# Side-chain replacements in an antibody Fv against a YabP/YqfC family protein

The target was a YabP/YqfC family sporulation protein from Bacillota.

Target sequence (residues cited without a prefix): MQNEIRQSILTLENQSRLALTGVERVDSFSDREIRLTVGGKKARIEGSKLKVLSFSEGSGNFTASGNVDSIRFSQTVKGASHLFK

Starting Fv (heavy chain H: and light chain L:, each numbered sequentially): VH: DVQLQESGPSLVKPSQTLSLTCSVTGDSISDEKWSWIRKFPGNRLEYMGYVDDDGDTKYNPSLKSRISITRDTSKNQYYLDLNSVTTEDTATYYCANTYRYYWGQGTLVTVSA VL: DIVLTQSPATLSVTPGNSVSLSCRASQSIVNFLHWYQQKSHESPRLLIKYASSLASGIPSRFSGSGSGTDFTLSINSVETEDFGMYFCQQGYSGLATFGGGTKLEIK

All structures and effects on binding were computed with a model, not measured.

## Round 1

The first replacements were H:D54->W and L:K49->N. H:D54, in CDR-H2, formed salt bridges with R35 and R44, while the framework residue L:K49 lay against E57 and paired with its charge.

The variant was predicted to bind more weakly, and the starting design remained the baseline. No reliable pose emerged. Lost charge pairing or the bulk of tryptophan may have been responsible, but the two replacements could not be judged separately.

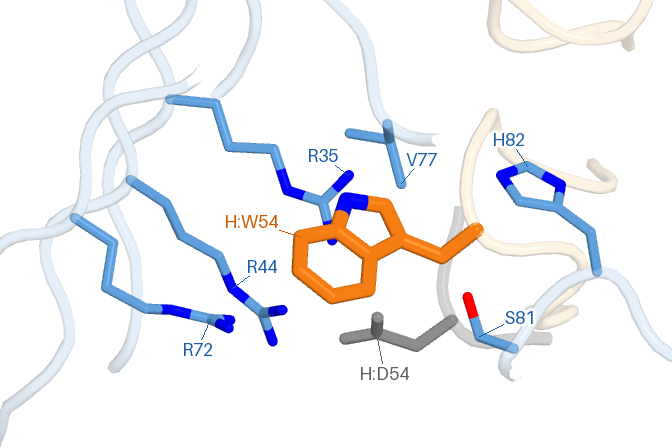
H:D54->W, with the old side chain in gray, the new one in orange and target residues, including R35 and R44, in blue. Each close-up shows one of several predicted models, with close polar atoms joined by dashes; the text goes by what most predictions agree on, which may be fewer bonds.

## Round 2

L:N31->L changed a CDR-L1 asparagine that was hydrogen-bonded to the backbone of F55.

Predicted binding weakened, and the asparagine stayed. The complex could not be modelled with confidence, but a leucine side chain cannot form hydrogen bonds, so it probably left that backbone group without a partner.

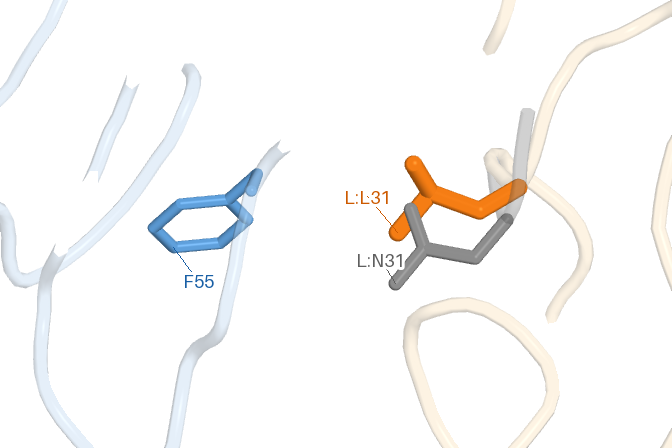
L:N31->L beside the target's F55.

## Round 3

H:D31->S and H:K33->R were made together in CDR-H1. H:D31 only grazed K42, T76 and V77. H:K33 rested on S28 and hydrogen-bonded to it, close to the like charge of R35.

Predicted binding was about the same, and the baseline stood. The serine had no steady contact, and the arginine just reached S28 and F29. The hydrogen bond was apparently worth little, or its loss was offset by less repulsion from R35.

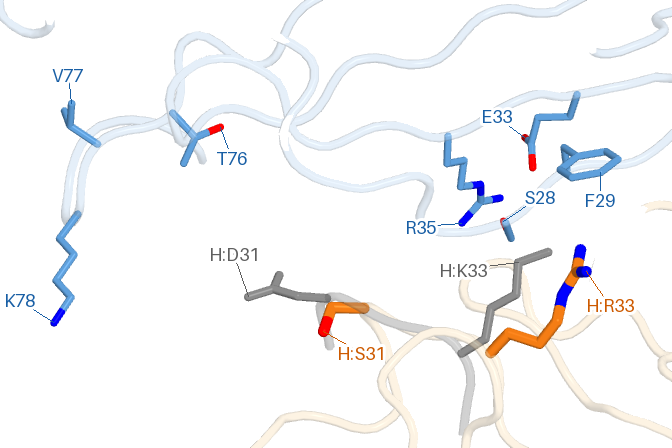
H:D31->S and H:K33->R, with target residues including S28, F29, R35 and V77.

## Round 4

In CDR-L3, L:G91->E and L:S93->L replaced two small residues that each brushed F29.

The pair was predicted to bind about as tightly as the baseline and was not kept. The leucine settled against F29, the glutamate found no lasting partner, and H:E32 lost its salt bridge to K42. A nonpolar gain may have balanced an electrostatic loss.

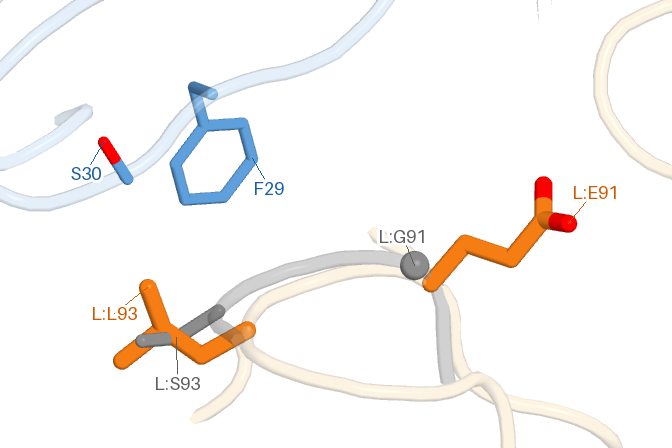
L:S93->L and L:G91->E near the target's F29 and S30.

## Round 5

H:K58->G in CDR-H2 was combined with H:Y101->F in CDR-H3. Neither original residue was in steady contact with the target.

Computed binding was essentially unchanged, and so the baseline was retained. The new residues also stayed clear of the target, which probably explained the indifference. Elsewhere, the hydrogen bond from H:K33 to S28 disappeared, again at no evident cost.

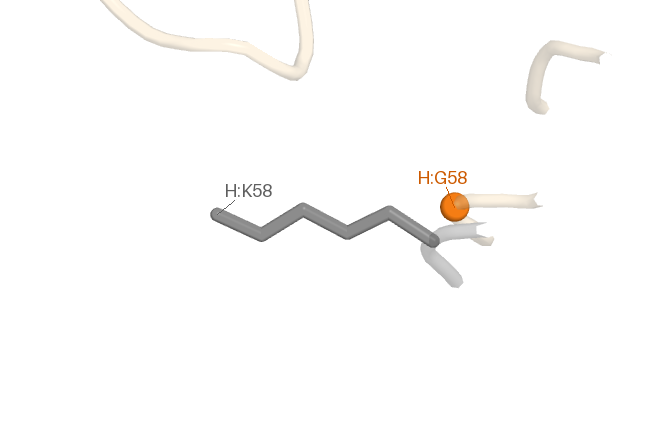
H:K58->G, with no target residue near enough to be drawn.

## Round 6

This round paired H:D53->L with L:Y50->R. H:D53, in CDR-H2, formed a salt bridge with R35. L:Y50, in CDR-L2, lay against F55 and E57 and hydrogen-bonded to the backbone of V26.

The variant was predicted to bind far more weakly and was discarded. It gave no dependable pose. Leucine could not pair with R35, and arginine put a flexible cation where an aromatic ring had met F55; either could have caused the decline.

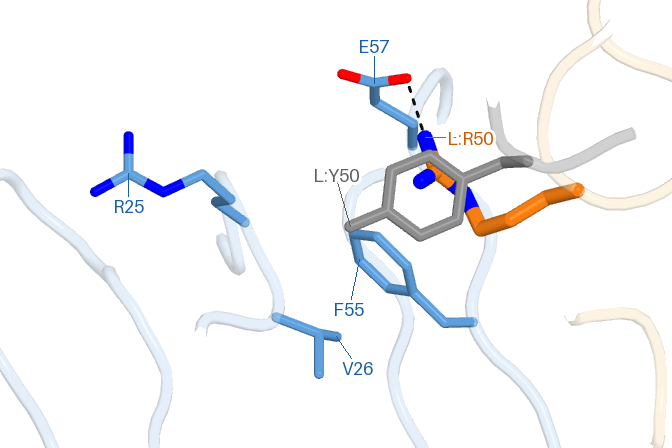
L:Y50->R with the target's R25, V26, F55 and E57.

## Round 7

H:D54->M, made alone, exchanged the aspartate that bridged R35 and R44 for a flexible, uncharged side chain.

Predicted affinity hardly moved, and the aspartate was retained. Methionine touched both arginines lightly, the backbone of H:D31 gained a hydrogen bond to K42, and L:S53 lost one to E57. The charge at H:54 thus seemed dispensable, suggesting that round 1 had suffered from the size of tryptophan or the loss of L:K49.

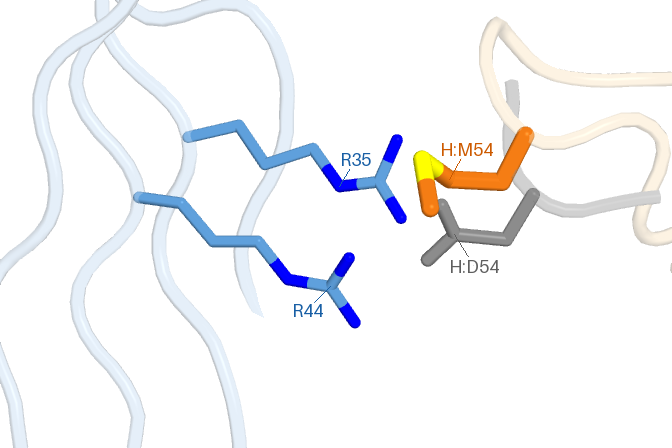
H:D54->M beside the target's R35 and R44.

## Round 8

L:N31->T and L:S93->T placed threonines where asparagine had bonded to the F55 backbone and serine had skimmed F29.

The design was predicted to bind much as before, and neither replacement was adopted. L:T31 preserved the hydrogen bond, and L:T93 made fuller contact with F29. Set beside round 2, this suggested that L:31 needed a hydrogen-bonding side chain, though not necessarily asparagine.

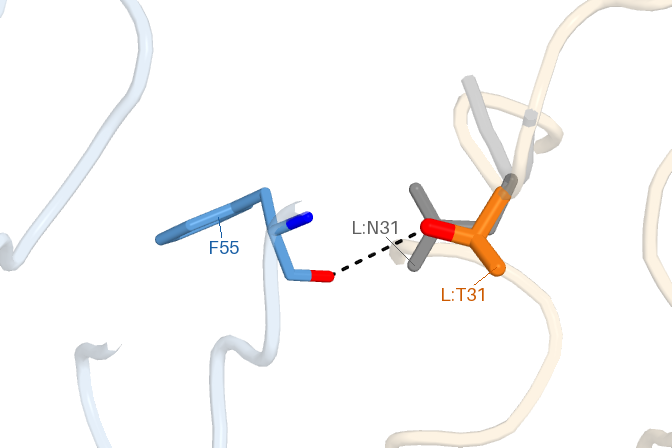
L:N31->T beside the target's F55.

## Round 9

H:Y99->I was tried with L:S93->K. The CDR-H3 tyrosine lay across D27 and S28 of the target, and the serine made glancing contact with F29.

This variant was predicted to bind more tightly and became the baseline. Isoleucine kept only the contact with D27, while lysine lay against F29, presumably through its methylene groups. L:F32 lost its contact with F29, and the hydrogen bonds from H:K33 to S28 and L:S53 to E57 lapsed. These contacts did not readily explain the gain, and neither replacement could be credited alone.

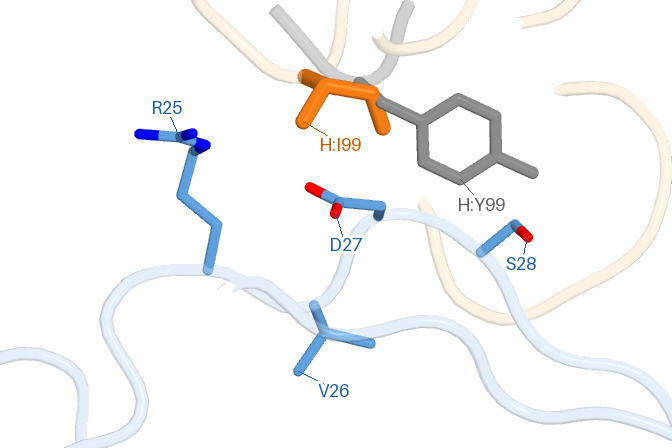
H:Y99->I with the target's R25, V26, D27 and S28.

## Round 10

H:D53->N and H:D54->E altered adjacent aspartates, each of which now formed salt bridges with R35 and R44.

Conservative as they looked, the replacements made predicted binding far weaker and were dropped. No trustworthy pose was obtained. Since H:54 had tolerated methionine, the lost charge at H:53 was the likelier cause, consistent with round 6, although the longer glutamate could also have fitted poorly.

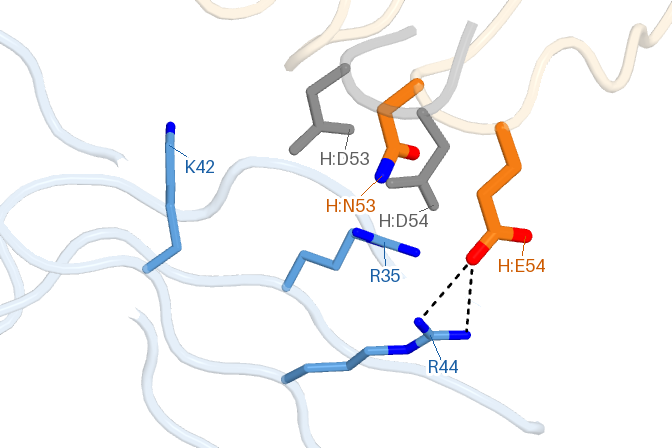
H:D53->N and H:D54->E with the target's R35, K42 and R44.

## Round 11

H:D31->S was combined with the reversion H:I99->Y. In this baseline H:D31 lay against K42, V77 and K78 and hydrogen-bonded to the backbone of the latter two, while H:I99 touched D27.

The variant was predicted to bind far more weakly, leaving the baseline in place. It could not be positioned reliably on the target. The same serine had been tolerated in round 3, when H:D31 was scarcely engaged, so the aspartate may have grown in importance. Undoing H:I99 could equally have contributed.

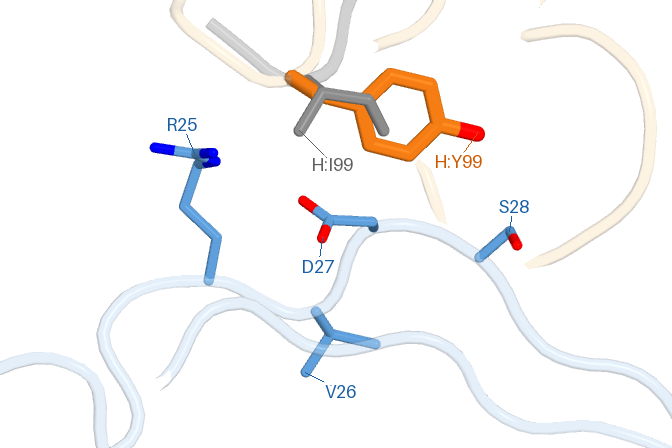
H:I99->Y with the target's R25, V26, D27 and S28.

## Round 12

The single replacement L:Y92->P removed a CDR-L3 tyrosine that rested on F29.

Tighter binding was predicted, and the proline was carried forward. It fitted against V26, D27, S28 and F29, and the backbones of both L:P92 and L:G94 hydrogen-bonded to that of F29. L:F32 regained F29, and the H:D31 backbone bonded to K42. Proline restricts backbone rotation and probably held the loop in a shape that matched this target strand.

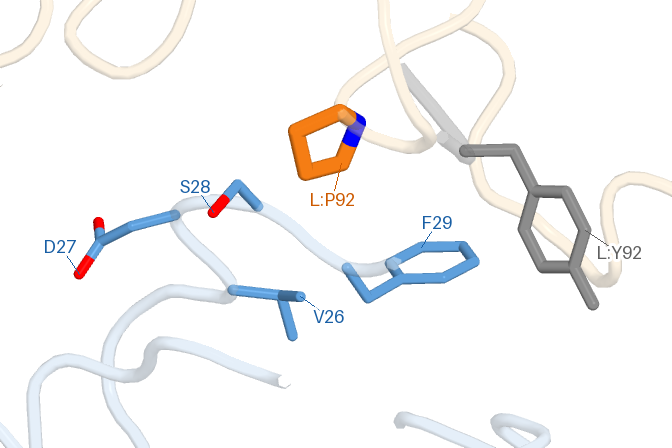
L:Y92->P with the target's V26, D27, S28 and F29, the old binder laid onto the new pose.

## Round 13

H:K33->F accompanied L:G94->E. The lysine was now hydrogen-bonded to the backbone of D27, and the CDR-L3 glycine shared a main-chain hydrogen bond with F29.

Together they were predicted to tighten binding, and both entered the baseline. Phenylalanine lay against D27, S28 and R35. Glutamate kept the main-chain bond and reached S30, though near the like charge of the target's D31. H:D53 traded its salt bridge with R44 for one with K42. An aromatic ring plausibly suited the neighbourhood of R35 better than a cation, but its contribution was not isolated.

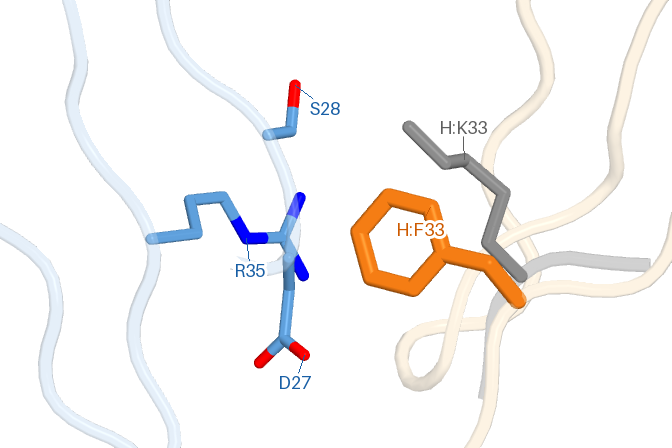
H:K33->F with the target's D27, S28 and R35.

## Round 14

The replacements were H:D52->R, L:V30->Q and L:K49->E. H:D52 in CDR-H2 formed a salt bridge with R35, as L:K49 did with E57, while L:V30 in CDR-L1 lightly touched V52, L53 and S54.

Predicted binding was far weaker, and all three were rejected. The pose shifted: the arginine paired with E33 but sat near R35, the glutamine bonded to the V52 backbone, and the glutamate had no steady contact. Despite some new bonds elsewhere, H:S30 lost its packing against V77, and H:D31 its hydrogen bonds to K42 and V77. Reversing charges that had complemented the target was the probable cause.

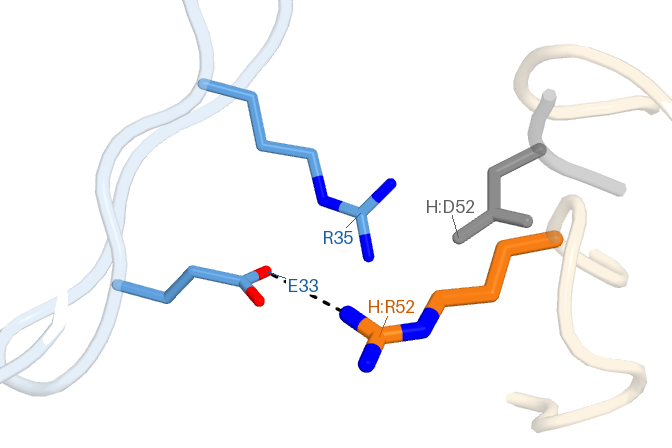
H:D52->R with the target's E33 and R35.

## Round 15

L:P92->V and L:K93->W were made together. The proline lay along V26 through F29 and shared a backbone hydrogen bond with F29, which the lysine also touched.

The variant was predicted to bind far more weakly and was set aside. Valine kept the hydrogen bond and lost only D27, while tryptophan covered F29 and S30. Such modest changes in contact did not account for the decline, which may have reflected loop conformation.

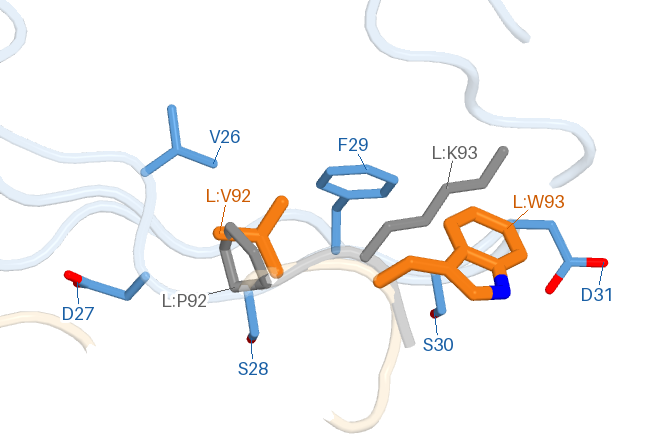
L:P92->V and L:K93->W along target residues V26 through D31.

## Round 16

L:P92->V was then made alone, removing the same proline from its place along V26 through F29.

Again the model predicted far weaker binding, and proline stayed. Valine touched only F29, without the backbone hydrogen bond. This replacement was therefore enough for a large loss without the tryptophan. Valine is nonpolar and similar in size, so proline's ring and backbone constraint were probably what mattered.

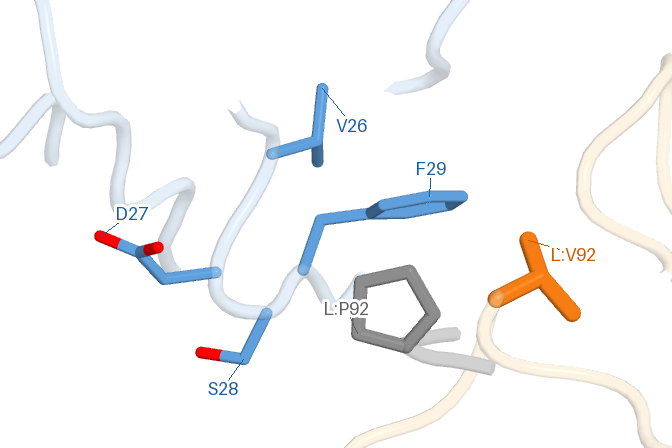
L:P92->V with the target's V26, D27, S28 and F29.

## Round 17

H:K58->G and H:Y101->F returned, this time with L:G91->S in CDR-L3. None of the original residues had a steady contact with the target.

The combination was predicted to bind more tightly and became the baseline. The new residues made no steady contacts either, but L:E94 no longer lay against S30 or near the target's D31. Eased repulsion or a subtle change in loop shape may have helped. The neutral result of round 5 pointed toward the serine, although the baseline had since changed and the cause remained uncertain.

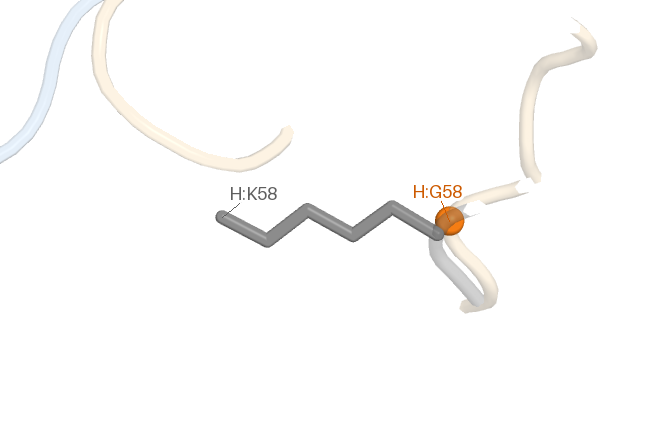
H:K58->G, shown without target residues because none lay close enough.

## The final design and what the predictions favored

The round 17 design was the best overall and was predicted to bind far more tightly than the start. It carried H:K33->F, H:K58->G, H:Y99->I, H:Y101->F, L:G91->S, L:Y92->P, L:S93->K and L:G94->E.

Final sequence: VH: DVQLQESGPSLVKPSQTLSLTCSVTGDSISDEFWSWIRKFPGNRLEYMGYVDDDGDTGYNPSLKSRISITRDTSKNQYYLDLNSVTTEDTATYYCANTIRFYWGQGTLVTVSA VL: DIVLTQSPATLSVTPGNSVSLSCRASQSIVNFLHWYQQKSHESPRLLIKYASSLASGIPSRFSGSGSGTDFTLSINSVETEDFGMYFCQQSPKELATFGGGTKLEIK

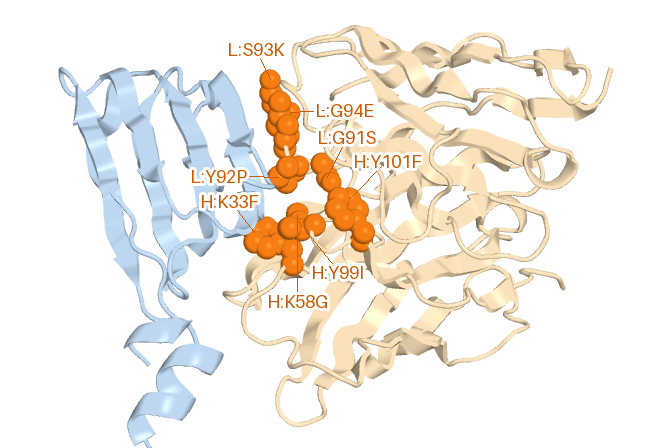
The whole final complex, with the target in pale blue, the binder in pale orange and side chains that differ from the start as orange spheres.

The predictions favored a close fit to the target strand from R25 to S30. The clearest preference was for proline at L:92, in a loop whose backbone bonded to F29. Around it, L:F32 and L:K93 covered F29, while nonpolar H:F33 and H:I99 lay against D27, although none of these was tested alone. Near F55 and E57, the favored arrangement was a small hydrogen-bonding side chain at L:31, an aromatic ring at L:50 and a positive charge at L:49.

The basic residues R35, K42 and R44 were best met by aspartates at H:52 to H:54, of which H:54 appeared the most forgiving. H:D31 held the backbone of V77 and K78, while H:D27 and H:E32 paired with the charge of K78.

The predictions disfavored replacing L:P92 with valine or putting leucine at L:31. On the evidence of combined replacements, they also disfavored neutralizing H:D53, placing tryptophan at H:54, and reversing the charges that faced R35 and E57.